# Side-chain preferences of a minibinder against the UPF0102 protein SGLAU_24215

A helix that mixes small, greasy and charged side chains asks a binder to cover nonpolar surface without stranding charges away from water. The site on SGLAU_24215, a UPF0102 protein from Actinomycetes, posed this problem along its N-terminal helix and the neighbouring loops and strands.

Target sequence: MNTHLARGALGRYGEELAARRLADAGMTVLERNWRSGRAGEIDIVARDGDALVVCEVKTRRAGRFQHPMAAITPVKAARLRRLAERWLQEHGGAPPGGVRIDLVGVVLPHRGAPVVEHARGVA

Starting 68-residue minibinder: MTVKELVKKAYLEYKNGKISREELLKKLEEFKDYPKNKDEKKFFEYFSALFFSGPSHELLDAIFKAFD

Computed backbone of the complex, before any changes:
């Protein structure tokens, strides 16, 4: 195992934990790592009742005081909404509850178990 | 034995002091072609990456629950 492969694998593990957390909260995970050509990628697409949820996942190796909570920038939010529109065009059109952007922060600390925090509607 | 069972057995030996970190790393290298399906490959990849980075036992213990 080399350092570059390990770092990529830990990011994918964080996304796995995030997907499981959303499912445990009663959401339906529809996509993982969905790409729209060169327009970009959505980490998780999910349904929460009548809403389509576009979820960004941030995974960190850190001490216990790392928090998820840099907001998603307006530029990133706009990009995620455009990707969501493209996804909807391919999957039957707009949902009744609109599109929501969520964030899941995953911390893989040196001490203790993974910390997973889900922030709804961050942008 | 599945790769998860093999890794868990070797990990418990390490956790109990029966083998060293270096010996567990060697066993993980020996197991790298053992995963037979997508879920086993994910488990092995994630466990190996976590262990390589030197985390606490609590972080490593959690991955077994994540894949149960």
């Amino acid at each position: 195992m080399n350092t570059h492969l390990a770092r990529g694998a830990l990011g994918r593990y964080g996304e796995e934990l995030a997907a499981r957390r959303l499912a445990d909260a009663g959401m339906t995970v529809l996509e993982r790592n969905w790409r729209s050509g060169r327009a970009g990628e959505i980490d998780i697409v999910a349904r929460d009742g009548d809403a389509l949820v576009v979820c960004e996942v941030k995974t960190r190796r850190a001490g216990r005081f790392q928090h998820p909570m840099a907001a998603i920038t307006p530029v990133k939010a706009a990009r995620l909404r455009r990707l969501a529109e493209r996804w909807l065009q391919e999957h039957g059109g707009a949902p009744p509850g609109g599109v929501r952007i969520d964030l899941v922060g995953v911390v893989l600390p040196h001490r203790g178990a993974p910390v997973v925090e889900h922030a709804r509607g961050v942008a | 034995m599945t790769v998860k069972e093999l890794v868990k057995k070797a990990y418990l030996e390490y956790k109990n002091g029966k083998i060293s970190r270096e010996e567990l790393l060697k066993k993980l290298e020996e197991f790298k072609d053992y995963p037979k399906n997508k879920d086993e490959k994910k488990f092995f990849e994630y466990f190996s990456a976590l262990f390589f980075s030197g985390p606490s036992h609590e972080l490593l213990d959690a991955i077994f629950k994540a894949f149960d």

All structures and binding outcomes described here were predicted computationally, and none was measured. Each mutant was made from, and compared with, the best design so far, called the reference.

## Helices 3 and 4 along the target helix

The first mutant, F67I, ranked far worse than the starting design. Binder F67, in helix 4, had only grazed target Y13 and R20, yet the isoleucine version could not be placed reliably on the target. Such light contacts did not explain the loss.

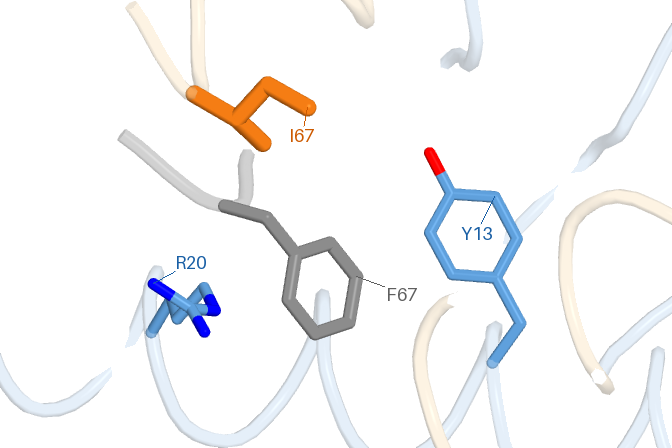
F67I overlaid on the reference pose near target Y13 and R20, with the old side chain gray, the new one orange and target residues blue. The close-ups each come from a single predicted structure, whose polar contacts are dashed; only those that persist from model to model count as bonds in the text.

Y46N, in helix 3, also came out far behind. The binder's tyrosine had lain against target R12, Y13 and E16, and with asparagine no dependable complex emerged. A short, polar amide probably could not replace the ring's broad surface.

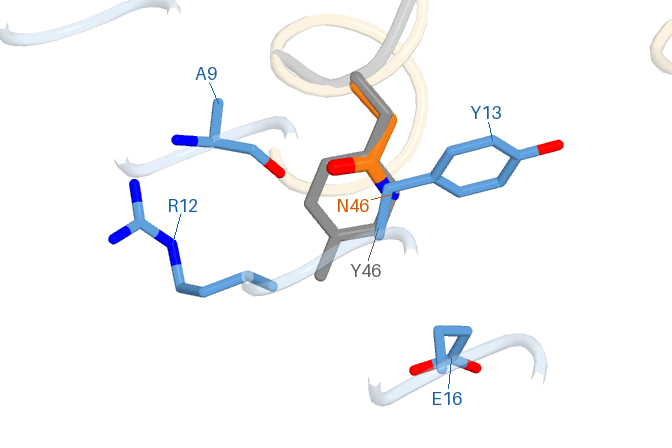
Y46N on the reference pose, with target R12, Y13 and E16.

S48T and A49S together ranked far worse, leaving the binder's placement uncertain. Binder S48 had brushed target M1, while A49 had nestled against target A6 and L10. A hydroxyl may have been unwelcome in that nonpolar spot, but neither substitution was tested alone.

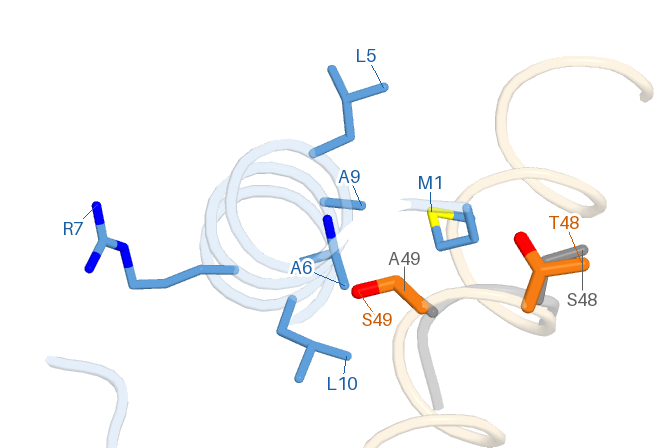
S48T and A49S on the reference pose, with target M1, A6 and L10.

With S53N, the design fell far behind in the prediction. Binder S53 had formed a hydrogen bond to target R61. Asparagine can also accept such bonds, but the mutant found no clear binding mode, suggesting that polarity alone was insufficient here.

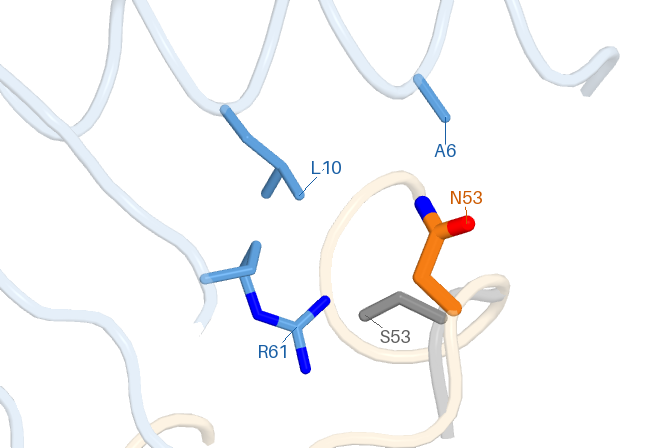
S53N on the reference pose, with target A6, L10 and R61.

S48F combined with S53M ranked far better and became the reference. Binder F48 now rested on target M1, and M53 exchanged the serine's hydrogen bond to target R61 for packing against T3, A6 and L10. Elsewhere, binder E29 gained a hydrogen bond to the backbone of target M1, while binder S56 lost its backbone-to-backbone bond with target H110. Wider nonpolar coverage of the target's N-terminus plausibly outweighed the lost polar bonds, although the gain could not be assigned to either substitution.

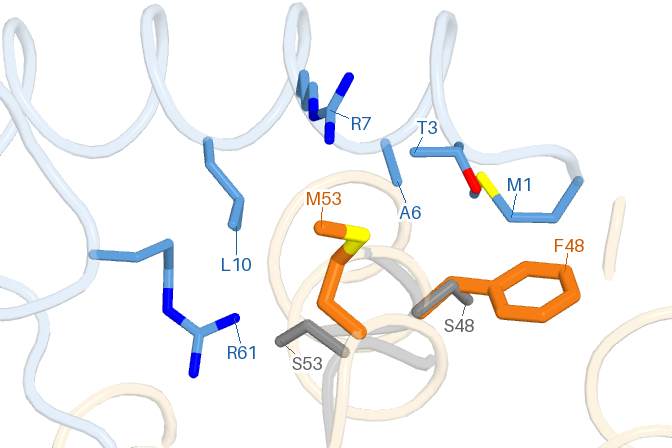
S48F and S53M, with target M1, T3, A6, L10 and R61.

## The flanking contacts of helices 2 and 4

E58R ranked far worse than this new reference. Binder E58 had sat against target G112, in a loop, and the arginine mutant had no trustworthy orientation. The charge reversal may have been unfavorable near the loop's own arginine, though the glutamate had made no salt bridge there.

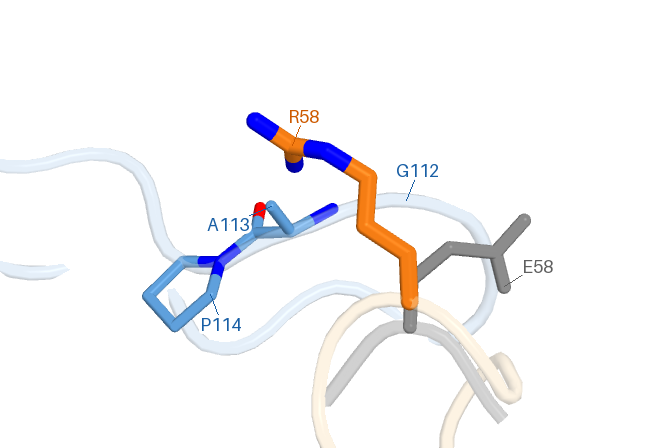
E58R on the reference pose, with target G112, A113 and P114.

A66I came out ahead and was carried forward. Binder A66 had offered only a backbone hydrogen bond to target R20. Isoleucine kept that bond and added side-chain contact with target Y13, L17 and R20, although binder S56 lost its bond to the backbone of target G112. The larger side chain apparently reached a nonpolar patch that alanine had left uncovered.

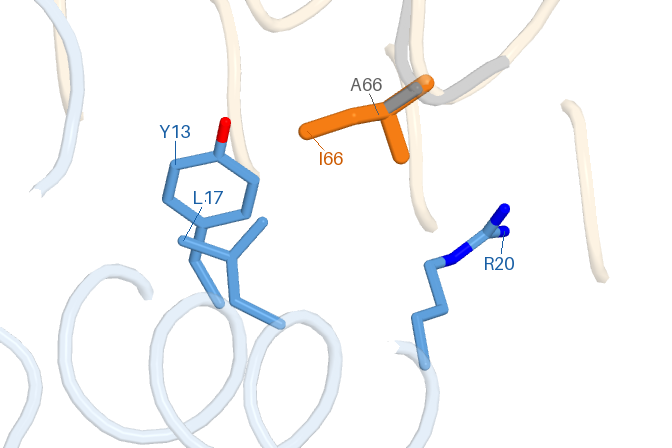
A66I, with target Y13, L17 and R20.

In helix 2, E29I ranked far worse, and no reliable complex was predicted. Binder E29 had hydrogen-bonded to the backbone of target M1. A hydrocarbon side chain cannot make that bond, which may have helped to secure the target's N-terminus.

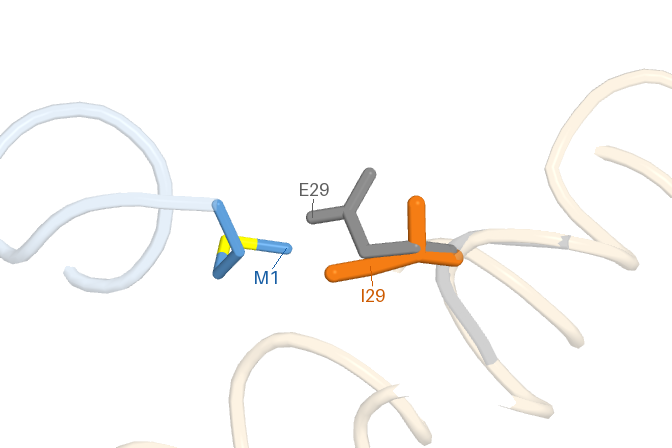
E29I on the reference pose, with target M1.

F67W left the design far behind. Binder F67 now made only glancing contact with target R20, yet tryptophan left the docking unresolved. Since smaller and larger replacements had both fared badly, phenylalanine may have suited the binder's own packing in a way that target contacts did not reveal.

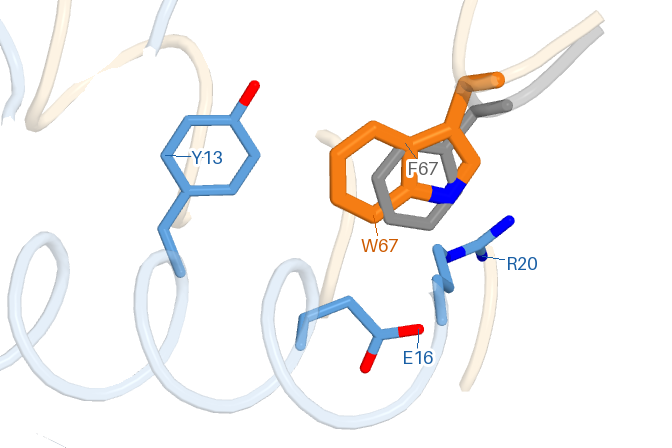
F67W on the reference pose, with target Y13, E16 and R20.

The I66D mutant ranked far worse and lacked a convincing bound arrangement. Aspartate might seem a natural partner for target R20, but the binder's isoleucine had also covered target Y13 and L17. Placing a short, charged group against that surface probably cost both packing and hydration.

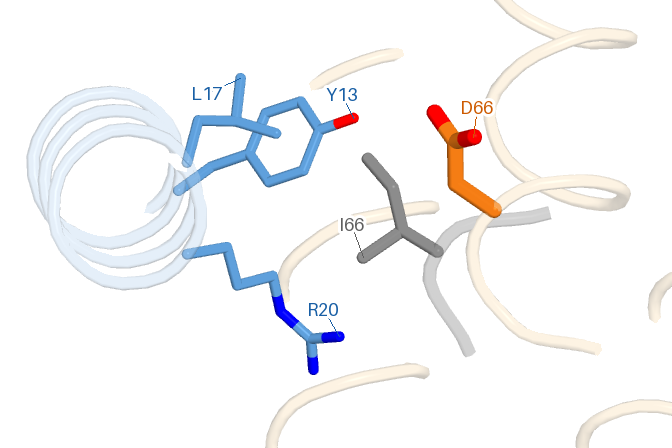
I66D on the reference pose, with target Y13, L17 and R20.

## The nonpolar face and the target's N-terminus

A49F paired with E58H came out far behind in the prediction. The original side chains had met target A6 and L10, and target G112, respectively, whereas the mutant could not be positioned with any certainty. A ring may have been too bulky for the alanine's place, but the histidine could equally have contributed.

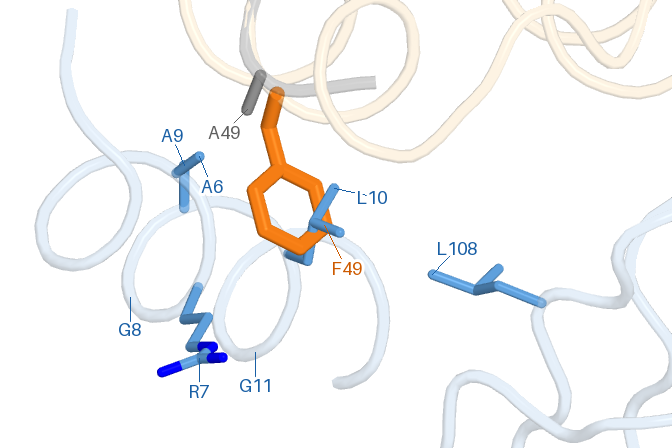
A49F on the reference pose, with target A6, A9 and L10.

The double substitution F48E and F52E ranked far worse. Binder F48 had covered target M1, and F52 had covered target M1, N2 and A6, but neither glutamate held a lasting contact. Binder E29 also lost its bond to target M1, and binder M53 and L59 parted from target A6 and A113, respectively, although binder S56 regained its bond to target G112. Carboxylates presumably preferred water to the surface that the rings had shielded.

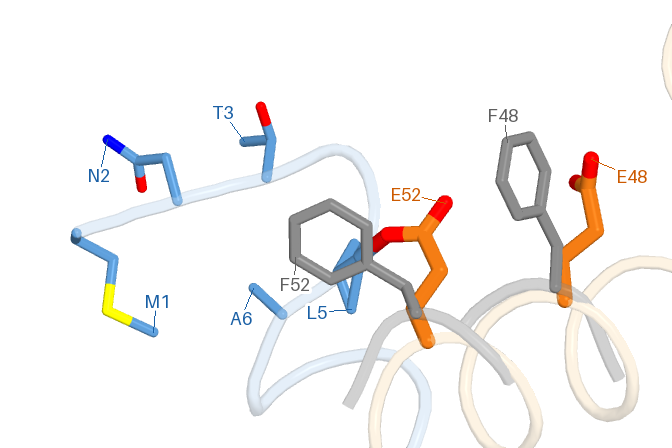
F48E and F52E, with target M1, N2 and A6.

I63V ranked about level with the reference, so isoleucine was retained. Both side chains leaned on target Y13. Valine is similarly branched and nonpolar, and the extra carbon of isoleucine seemed to matter little.

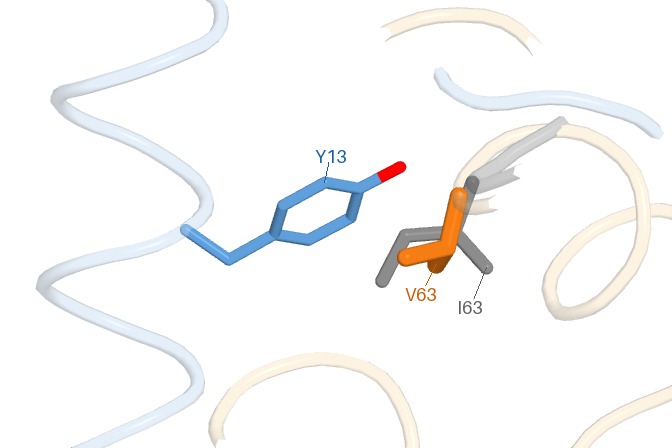
I63V, with target Y13.

Combining F52E with M53I put the design far behind. Binder E52 merely skimmed target N2 and A6, without the phenylalanine's contact with M1. Binder I53 kept target L10 but traded A6 for R61, to which it also made a backbone hydrogen bond. Binder E29 lost its bond to target M1, and binder L59 lost target P109 and A113, while the bond from binder S56 to target G112 returned. F52E had now appeared in two poorly ranked pairs, which made it suspect without isolating its effect.

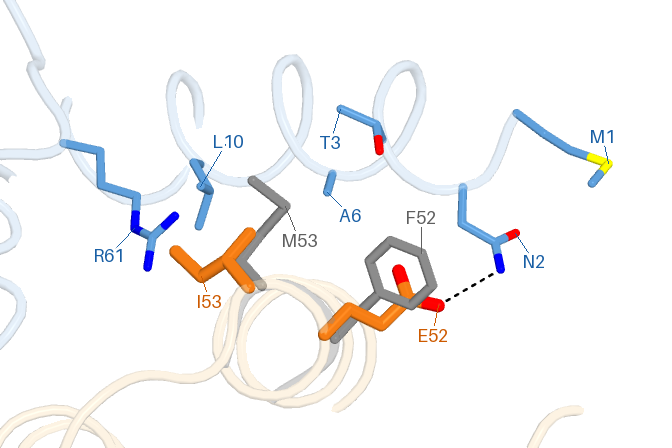
F52E and M53I, with target N2, A6, L10 and R61.

E29F ranked far worse, with no well-defined complex. Like isoleucine, phenylalanine could not reproduce the glutamate's hydrogen bond to the backbone of target M1. The two results suggested that this binder position needed a polar group, even beside a methionine.

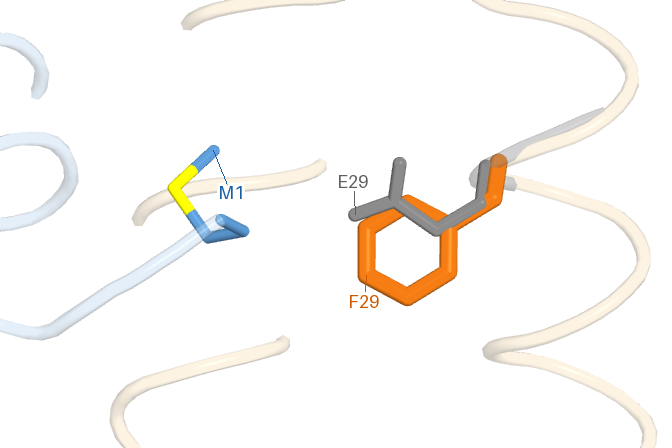
E29F on the reference pose, with target M1.

## Helix 4 and the preceding loop

I66Q came out far behind the reference. The binder's glutamine preserved both the packing and the backbone bond with target R20, and binder S56 gained contact with target R111. However, glutamine hydrogen-bonded to target Y13 in place of lying against it, and no longer met L17. As with aspartate, polarity appeared to be a poor exchange for nonpolar coverage.

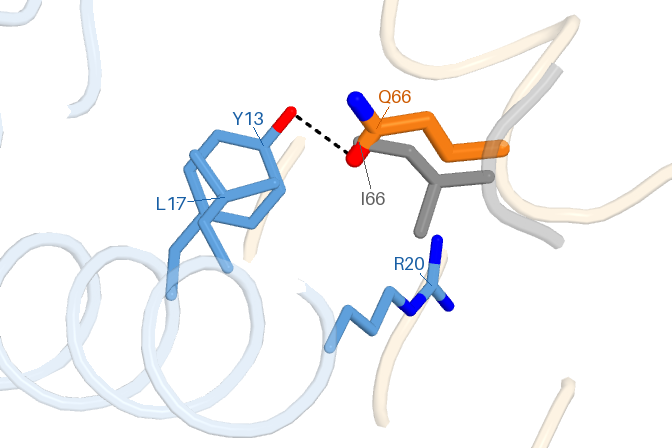
I66Q, with target Y13, L17 and R20.

The L59R mutant ranked far worse and gave no credible docked structure. Binder L59 had been tucked among target L108, P109, A113 and P114. This nonpolar cluster probably offered nothing to compensate for burying a long, charged side chain.

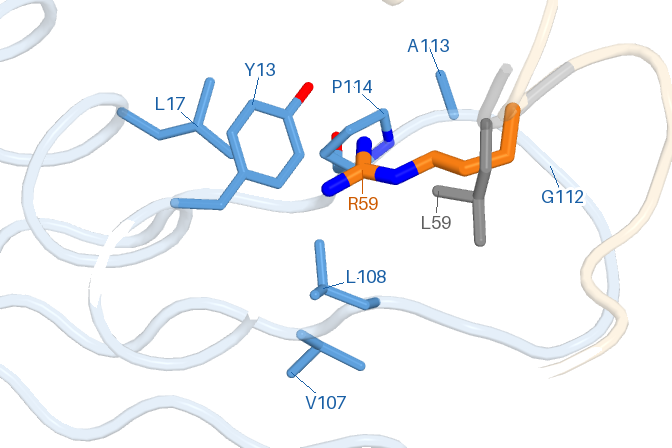
L59R on the reference pose, with target L108, A113 and P114.

P55M, in the loop between helices 3 and 4, ranked better and became the reference. Binder P55 had made no persistent contact, whereas methionine reached target R61 and L108. Its flexible side chain likely extended the buried surface, although removing proline may also have relaxed the loop.

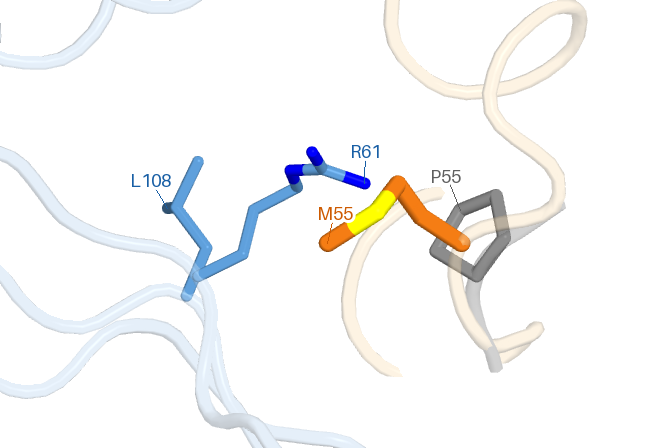
P55M, with target R61 and L108.

## The interface as a whole

The best design overall carried S48F, S53M, P55M and A66I. It ranked far better than the start, and its interface was predicted with confidence.

Final sequence: MTVKELVKKAYLEYKNGKISREELLKKLEEFKDYPKNKDEKKFFEYFFALFFMGMSHELLDAIFKIFD

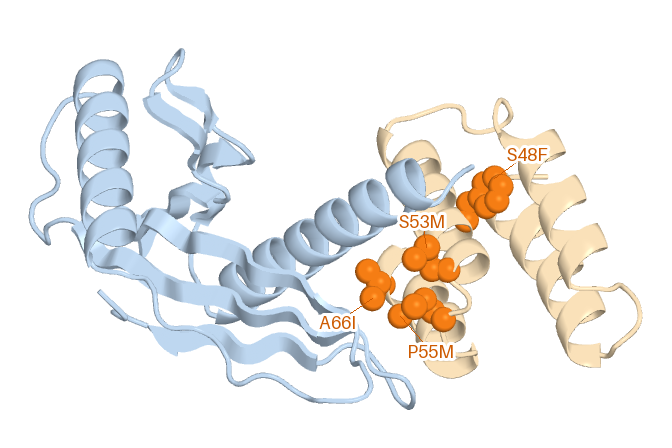
The final complex, with the target pale blue, the binder pale orange and side chains that differ from the start as orange spheres.

The predictions favored a largely nonpolar binder face along the target helix. At its center, binder Y46 spanned target R12, Y13 and E16, the small A49 fitted against target A6 and L10, and binder L50 met target L10 and Y13. Binder F48, F52 and M53 supplied large hydrophobic groups over the N-terminal end, though their individual shares remained unresolved. Isoleucine at binder position 66 covered target Y13, L17 and R20, and position 63 accepted isoleucine or valine. Binder M55 and L59 extended the nonpolar contact to target L108 and its surroundings.

Polar contacts bordered this face. Glutamate was favored at binder position 29, bonded to the backbone of target M1. Binder K42 and E45, which were never varied, formed salt bridges with target E16 and R12, respectively, although K42 also lay near the like charge of target R32. Within the binder, the predictions argued against polar or charged replacements at positions 46, 59 and 66, glutamates at 48 and 52 together, asparagine at 53, arginine at 58 and hydrophobic residues at 29. They also favored keeping binder F67, despite how little of the target it touched.